The site on SH3 domain-binding glutamic acid-rich-like protein posed a mixed chemical problem: nonpolar and aromatic side chains, which favor burial, lay among acidic ones, which are costly to remove from water. The binder was a nanobody, numbered here sequentially along its chain, as is the target. All structures and binding effects below are computed predictions, not experimental findings.

Target sequence: MVIKVFIASSSGSTAIKKQQQDIMGFLTVNKIDFEECDIVTSEDNRKWMREHVPEDFRPTTGVPLPPQIFNEEHYCGNYEAFFDAREEHAVYAFLGLTAPPGSKEAEALTRREQQ

Starting nanobody: QVQLVESGGGLVQAGGTLKLSCAASGSISSFFTMAWYRQAPGKQRELVASINVISLTRYADSVKGRFTISKDNAENTLYLRMNSLKPEDTAVYYCKATLPLDEKWYDYWGQGTQVTVSS

Predicted structure:
């Protein structure tokens, strides 16, 4: 399974830059392998992202903005969704990954299964 | 192995309301996505609504504003509240769960529950 993070390497938006850094930094610190898909340097990446972000998650302008997170072709979410998943201790499930043994997320799942 | 059992289908008059349930044998808080699909006679099975682990939802255009997908992690149950039902909503409704196991994607389906909307 390959996590893909669609980004804009030369975005003029400080917010987008911080969001991209927050996502990629989290993945790196947690040793989650991912592919950086730059929509500025690759028209194929830009087209693919625009075609694969579900309609419900597009802005009113109709053009989805980076960052966008996929596991292979499965849509995970944008930055707000990632932030919410982290706050709920559900980031591995959000990414379509198994939570590491001993993690807070794995402990939370075990407690729910025992109830 | 995940088992899904749908309930709550039935016969209802146009304009009516039904609430479908899908009980899962596993912890749904770890599922990547759960969804409702439907299949009318002679038609292809189509997505009705989906919900992911953090409750991000999607809806088919034909049901937006009328149907609401939700889940209860404590009860391991997926719901579909269907309001303002129309005869074209008549179909067998299926619950689906999608999750990865050992680096592979697996889909689990229930057996379905019949919804019939009379004019």
């Amino acid at each position: 399974m390959v996590i893909k993070v669609f980004i804009a390497s030369s975005s003029g938006s400080t917010a987008i830059k911080k969001q991209q850094q927050d996502i990629m930094g989290f993945l790196t610190v947690n040793k989650i392998d991912f592919e950086e898909c730059d929509i500025v340097t690759s028209e194929d990446n830009r087209k693919w992202m625009r075609e694969h972000v579900p309609e419900d998650f597009r802005p009113t302008t109709g053009v989805p903005l980076p960052p966008q997170i996929f596991n292979e072709e499965h849509y995970c979410g944008n930055y707000e969704a990632f932030f919410d998943a982290r706050e709920e201790h559900a980031v591995y499930a959000f990414l379509g990954l198994t939570a590491p043994p001993g993690s807070k997320e794995a402990e939370a799942l075990t407690r729910r299964e025992q109830q | 192995q995940v088992q899904l059992v749908e309930s709550g289908g039935g016969l209802v008059q146009a304009g009516g309301t039904l609430k479908l349930s899908c009980a899962a044998s596993g912890s749904i808080s770890s599922f990547f996505t759960m969804a409702w699909y439907r299949q009318a006679p002679g038609k292809q099975r189509e997505l009705v609504a989906s919900i992911n682990v953090i409750s991000l939802t999607r809806y088919a255009d034909s049901v937006k504003g009328r149907f609401t997908i939700s889940k209860d992690n404590a009860e391991n149950t997926l719901y579909l509240r269907m309001n303002s039902l129309k005869p074209e909503d008549t179909a067998v409704y299926y619950c689906k769960a999608t999750l990865p196991l050992d680096e592979k994607w697996y889909d689990y389906w229930g057996q379905g529950t019949q919804v019939t909307v009379s004019s």

Initially, the binder's CDR1 loop met the target around His74, Phe94 and Glu113. CDR2 ran from the target's Phe94 to its Asp56, while CDR3 lay against its Met1 and His74.

## Mutant 1: S27A/S29N

The thing to know about S27A/S29N is that it weakened predicted binding. In CDR1, Ser27 had rested against target Glu113, whereas alanine made no lasting contact. Asn29 reached Glu113 instead, where Ser29 had only grazed the target. Either substitution could have been responsible, and neither was kept.

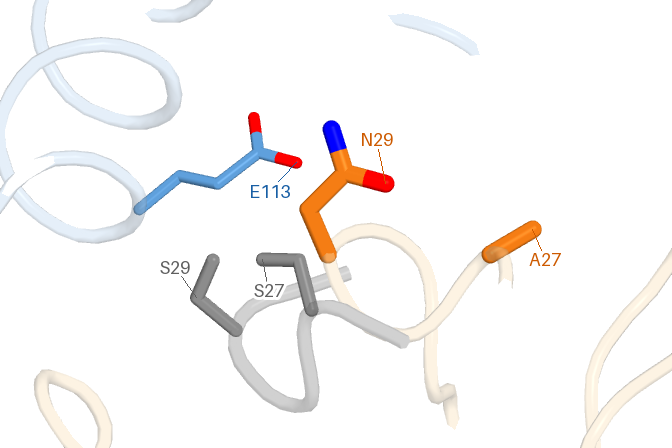
S27A/S29N near target Glu113, with the old binder overlaid on the new pose; old side chains are gray, new ones orange and target residues blue. Dashes in these pictures mark polar contacts in a single prediction; the text goes by what most predictions agree on, which may be fewer bonds.

## Mutant 2: V53L

V53L registered a large drop in predicted affinity. Val53 of CDR2 had nestled against target Ala93 and Phe94, but with leucine the model found no reliable binding arrangement. Although both are hydrophobic, leucine reaches farther, and this spot may have lacked the room.

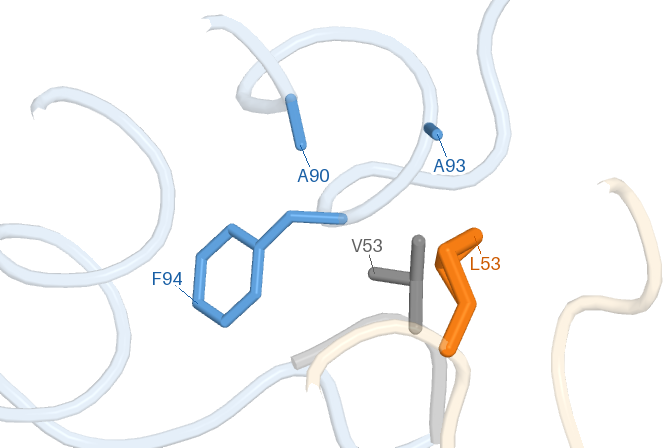
V53L beside target Ala90, Ala93 and Phe94.

## Mutant 3: I54L

The model indicated that I54L greatly weakened the interface. Ile54 of CDR2 had touched target Ala81, Ala85 and Phe94, and leucine lost Ala81. Binder Val53 also lost Phe94 and Phe32 lost Leu95, although Ser29 gained Glu113. Because the two side chains are isomers, the position of the branch probably mattered.

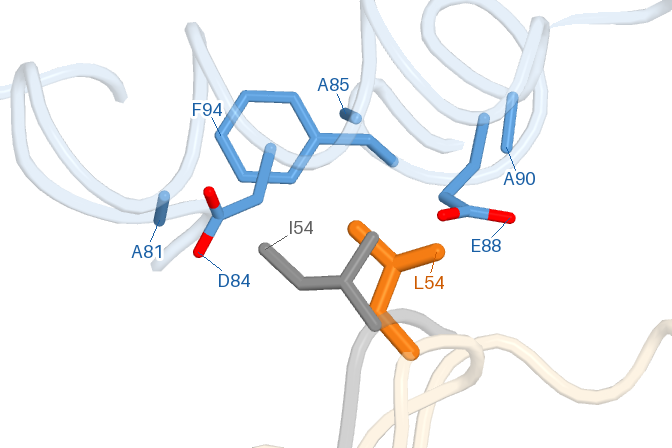
I54L among target Ala81, Asp84, Ala85, Glu88, Ala90 and Phe94.

## Mutant 4: S27Y/F32R

S27Y/F32R was predicted to be strongly affinity-reducing, and no dependable pose emerged. In CDR1, Ser27 had contacted target Glu113, while Phe32 had lain against target His74, Cys76, Phe94, Leu95 and Gly96. Burying a charge in that largely nonpolar patch was a plausible cost, though this pair alone could not establish it.

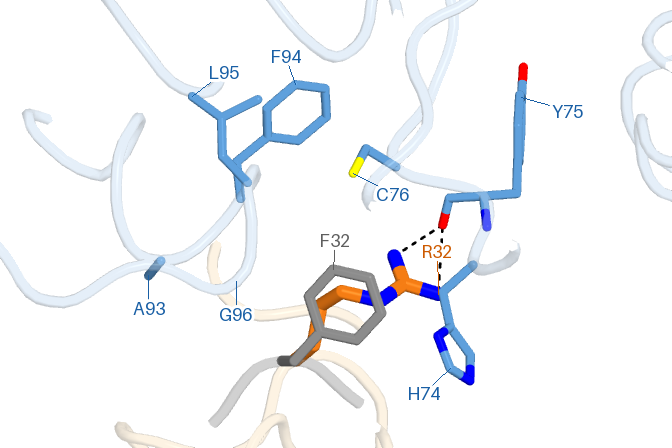
F32R with target His74 to Cys76 and Ala93 to Gly96.

## Mutant 5: S30R

Judged against the starting design, S30R had a firmer predicted hold. Arg30 in CDR1 preserved the serine's contact with target Leu109 and added a salt bridge to Glu113. Arginine's hydrocarbon stem and charged tip seemed well matched to these neighbors. Elsewhere, binder Trp105 gained a hydrogen bond to target His74 and binder Ala74 reached Gln115, while binder Lys64 lost its salt bridge to Asp56. This became the best design so far.

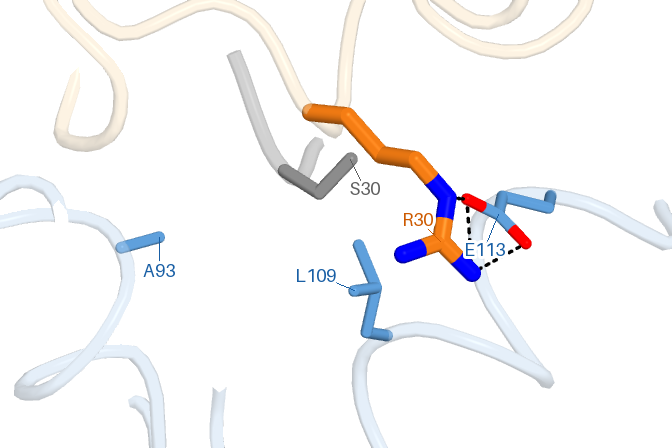
S30R near target Ala93, Leu109 and Glu113.

## Mutant 6: W105V

Taken on its own, W105V appeared to disfavor binding severely in the model, leaving no trustworthy pose. Trp105 of CDR3 had covered target Met1, Asn71 and His74 and hydrogen-bonded to Glu72 and His74. Valine offers neither a broad ring nor a side-chain donor, which likely explained the loss.

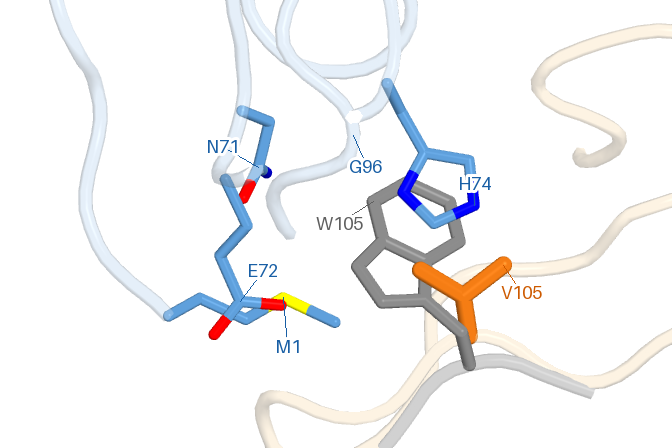
W105V overlaid on the earlier design's pose, with target Met1, Asn71, Glu72, His74 and Gly96.

## Mutant 7: S27Y

S27Y left the predicted interaction about where it was. Tyrosine still leaned on target Glu113 but lacked the hydrogen bond that Ser27 made in the best design so far, and binder Ala74 lost Gln115. It was not kept, but its tolerance here pointed to F32R as the likelier problem in mutant 4.

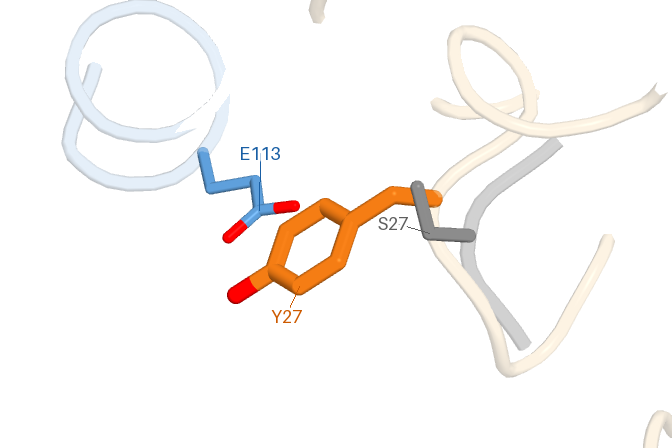
S27Y next to target Glu113.

## Mutant 8: V53M

Predicted affinity fell steeply with V53M. Methionine retained target Ala93 but lost Phe94, and in CDR1, Ser27 came away from Glu113 and Arg30 from Leu109. Together with V53L, this suggested that a longer side chain here disturbed how the binder sat.

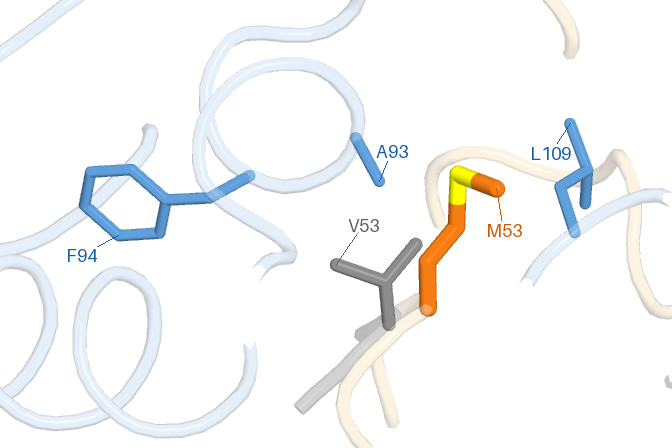
V53M with target Ala93, Phe94 and Leu109.

## Mutant 9: R58E/P100D

According to the model, R58E/P100D badly weakened the interface, and its placement became uncertain. Arg58 of CDR2 had lain along target Pro54, Asp56 and Phe57, and Pro100 of CDR3 against Met1 and Gly96. Glutamate might have been repelled by Asp56, and aspartate might have suited a nonpolar spot poorly, but the effects could not be separated.

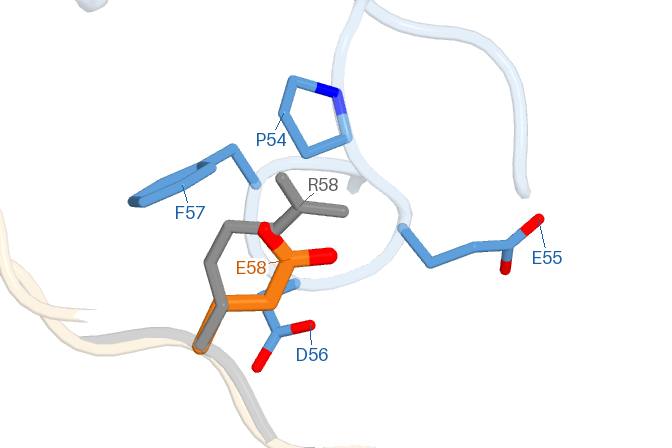
R58E overlaid on the earlier design's pose, beside target Pro54, Glu55, Asp56 and Phe57.

## Mutant 10: S29F

S29F fell into the strongly affinity-reducing class of predictions. Ser29 had only skimmed target Leu109, Arg112 and Glu113, yet phenylalanine yielded no credible complex. A lightly contacting residue need not have spare space around it, and the ring may have crowded the target's helix or distorted CDR1.

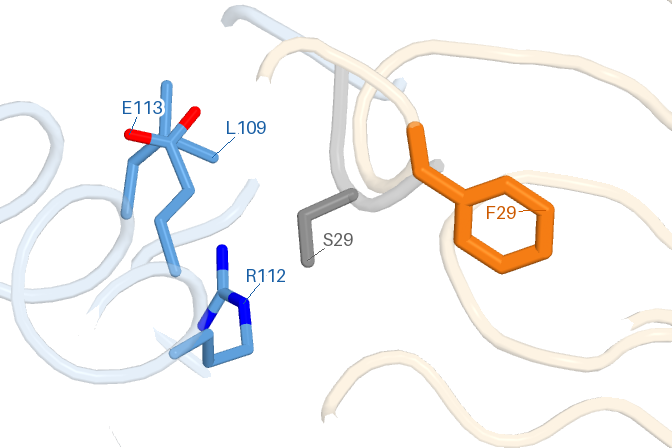
S29F overlaid on the earlier design's pose, near target Leu109, Arg112 and Glu113.

## Mutant 11: F32W/R58L

Compared with the best design so far, F32W/R58L had a looser modelled grip. Trp32 kept target His74 and Cys76, exchanged Gly96 for Tyr75, and hydrogen-bonded to the Phe94 backbone. Leu58 kept target Asp56 and Phe57 but lost Pro54. Among other shifts, binder Ser27 left Glu113 and binder Asp61 approached the like-charged Asp56. Removing a positive charge there may have hurt, although neither substitution was tested alone.

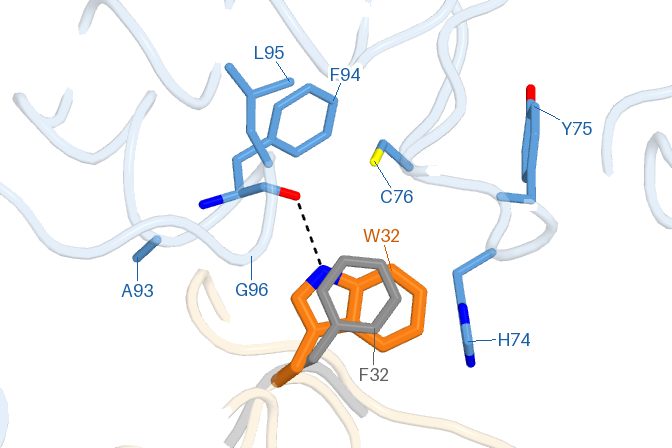
F32W with target His74 to Cys76 and Ala93 to Gly96.

## Mutant 12: K104I

By itself, K104I appeared to disfavor predicted binding. Both side chains at this CDR3 position merely brushed target Met1, so direct contacts explained little. Farther away, binder Ser27 and Trp105 lost hydrogen bonds to Glu113 and His74, while Phe32 regained Phe94 and Lys64 its bridge to Asp56. Losing a positive charge near an acidic target may have contributed.

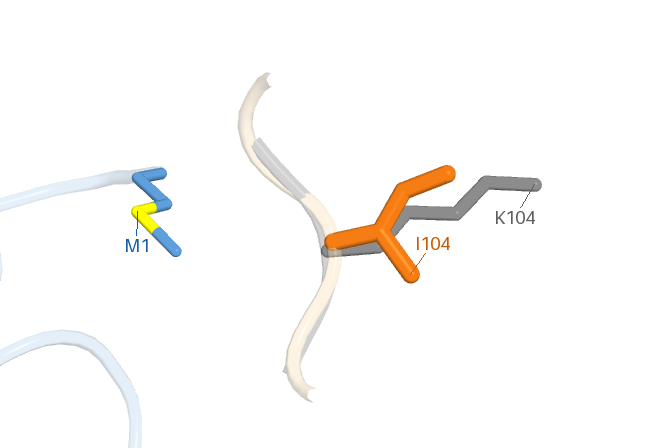
K104I beside target Met1.

## Mutant 13: S27R/E103G

S27R/E103G strengthened the predicted interaction. Arg27 lay against target Glu113 without the serine's hydrogen bond, and Gly103 in CDR3, like the glutamate before it, scarcely met Met1. Binder Lys64 recovered its salt bridge to Asp56, while Ala74 lost Gln115. Both substitutions made the binder more positive, a possible advantage here, but neither could be credited alone. Both were carried forward with S30R.

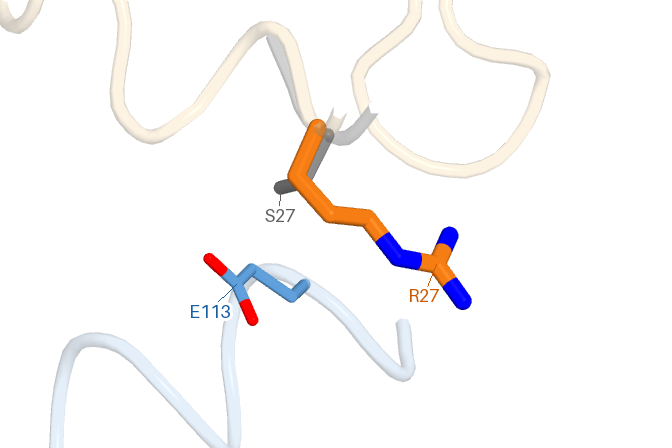
S27R next to target Glu113.

## Mutant 14: T98H

T98H brought a sharp fall in computed affinity. Thr98 of CDR3 had hardly reached target His74, whereas histidine pressed against it and formed a hydrogen bond. These added contacts did not explain the result, though the larger ring may have strained the loop.

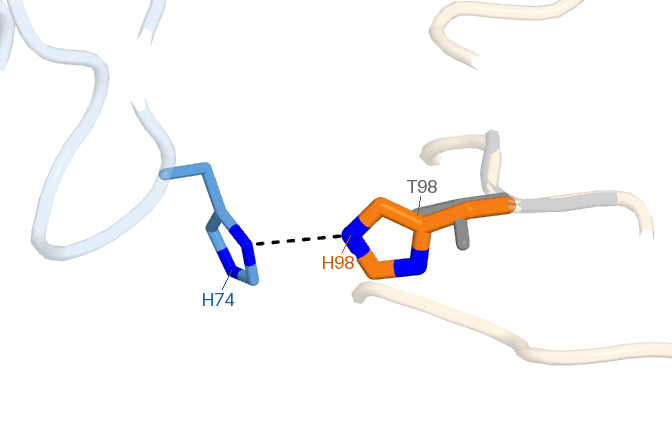
T98H beside target His74.

## Mutant 15: L56Y

In the model, L56Y left interface strength essentially intact. Leu56 of CDR2 had touched target Phe57. Tyrosine kept that contact, extended to Ala81 and Asp84, and hydrogen-bonded to Asp84, while binder Ala74 regained Gln115. The cost of stripping water from the polar groups may have offset these gains, and leucine stayed.

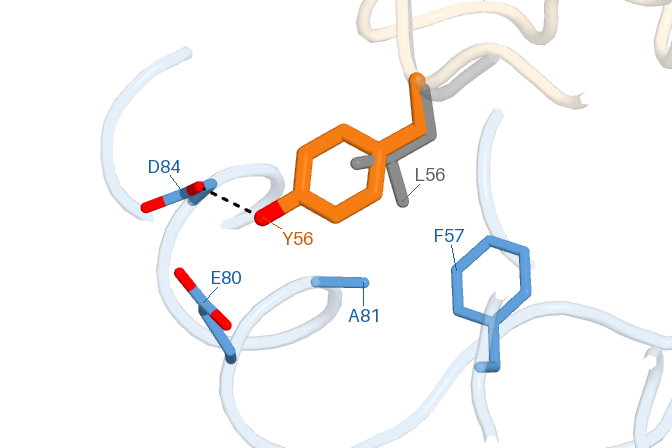
L56Y with target Phe57, Glu80, Ala81 and Asp84.

## Mutant 16: S29K/T57P

The predictions classed S29K/T57P as strongly affinity-reducing. Lys29 still touched target Glu113 but lost the hydrogen bond Ser29 had made, and binder Arg30 lost its salt bridge to that glutamate. In CDR2, Pro57 gave up the threonine's faint contact with target Asp56 and Phe57. Crowding by lysine or backbone restriction by proline could each have been the cause.

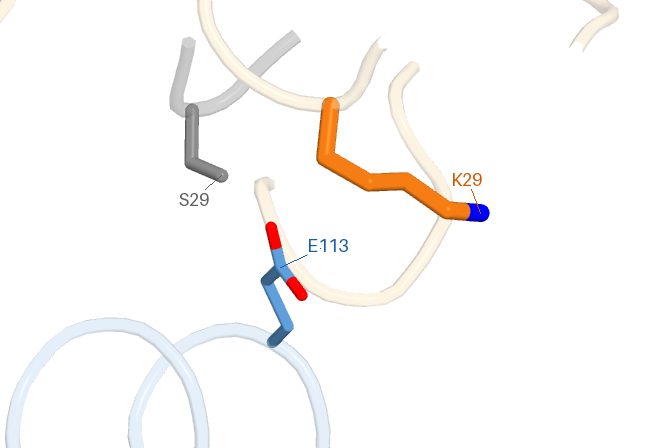
S29K near target Glu113, with the old binder overlaid on the new pose.

## Mutant 17: P100A

With P100A, the predicted hold was neither firmer nor looser. Alanine preserved the proline's contacts with target Met1 and Gly96, although binder Trp105 lost its hydrogen bond to His74. A small nonpolar side chain seemed sufficient here, but proline was retained.

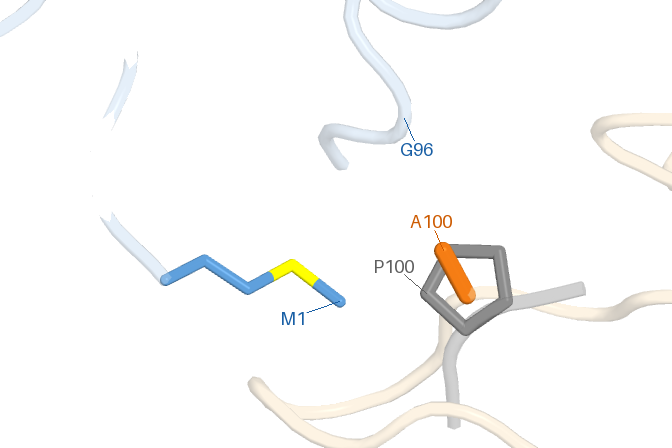
P100A with target Met1 and Gly96.

## Mutant 18: S29A

Taken alone, S29A appeared to favor binding in the model, and it was kept. Alanine stayed against target Glu113 while giving up the serine's hydrogen bond, so the contacts did not account for the gain. A methyl group may have fitted tight quarters without the cost of burying a hydroxyl, consistent with the poor showing of every mutant carrying a larger residue here.

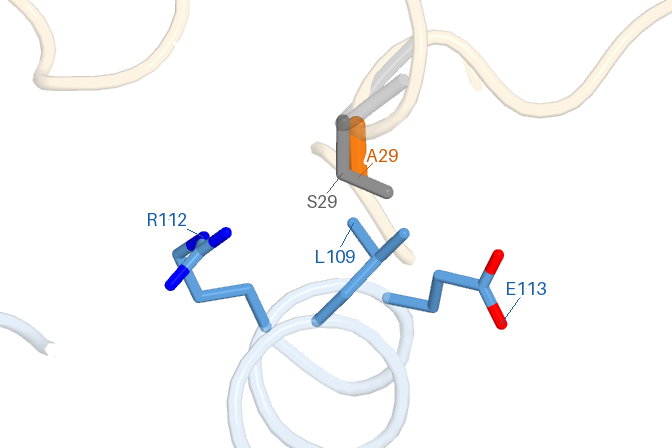
S29A near target Leu109, Arg112 and Glu113.

## What the target wanted

The best design overall carried S27R/S29A/S30R/E103G. It had a confidently modelled interface and was predicted to bind far better than the start.

Final nanobody: QVQLVESGGGLVQAGGTLKLSCAASGRIARFFTMAWYRQAPGKQRELVASINVISLTRYADSVKGRFTISKDNAENTLYLRMNSLKPEDTAVYYCKATLPLDGKWYDYWGQGTQVTVSS

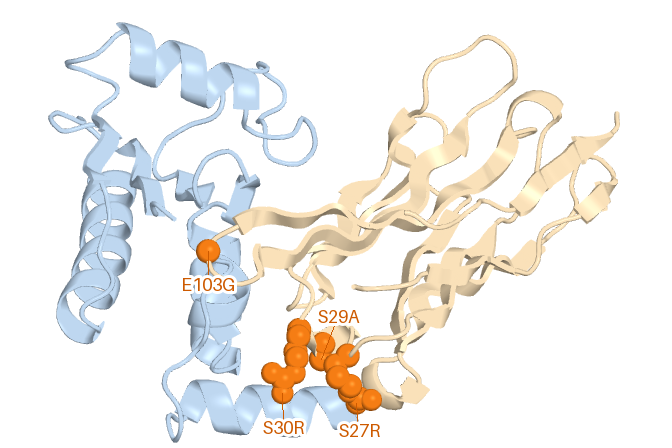
The final complex, with the target pale blue, the binder pale orange and side chains that differ from the start shown as orange spheres.

The predictions favored preserving the binder's central contacts: an aromatic Phe32 against target His74 and Cys76, β-branched Val53 and Ile54 against the surface around target Ala85, Ala93 and Phe94, and Trp105 spanning target Met1, Glu72 and His74. Even leucine was poorly tolerated at 53 or 54.

Around target Glu113, they favored arginine at binder position 30 and a small alanine at 29. Arginine at 27 helped, if at all, in combination with Gly103. They also supported keeping Lys104 and, less directly, Arg58 near target Asp56. Binder position 56 accepted leucine or tyrosine, and 100 accepted proline or alanine.

The changes to avoid were longer side chains at 53, bulk at 29 or 98, and a small residue at 105, and probably also a charge at 32 or new acids facing the target. Added hydrogen bonds did not reliably improve predicted binding, whereas close fit and well-placed positive charge appeared to matter more.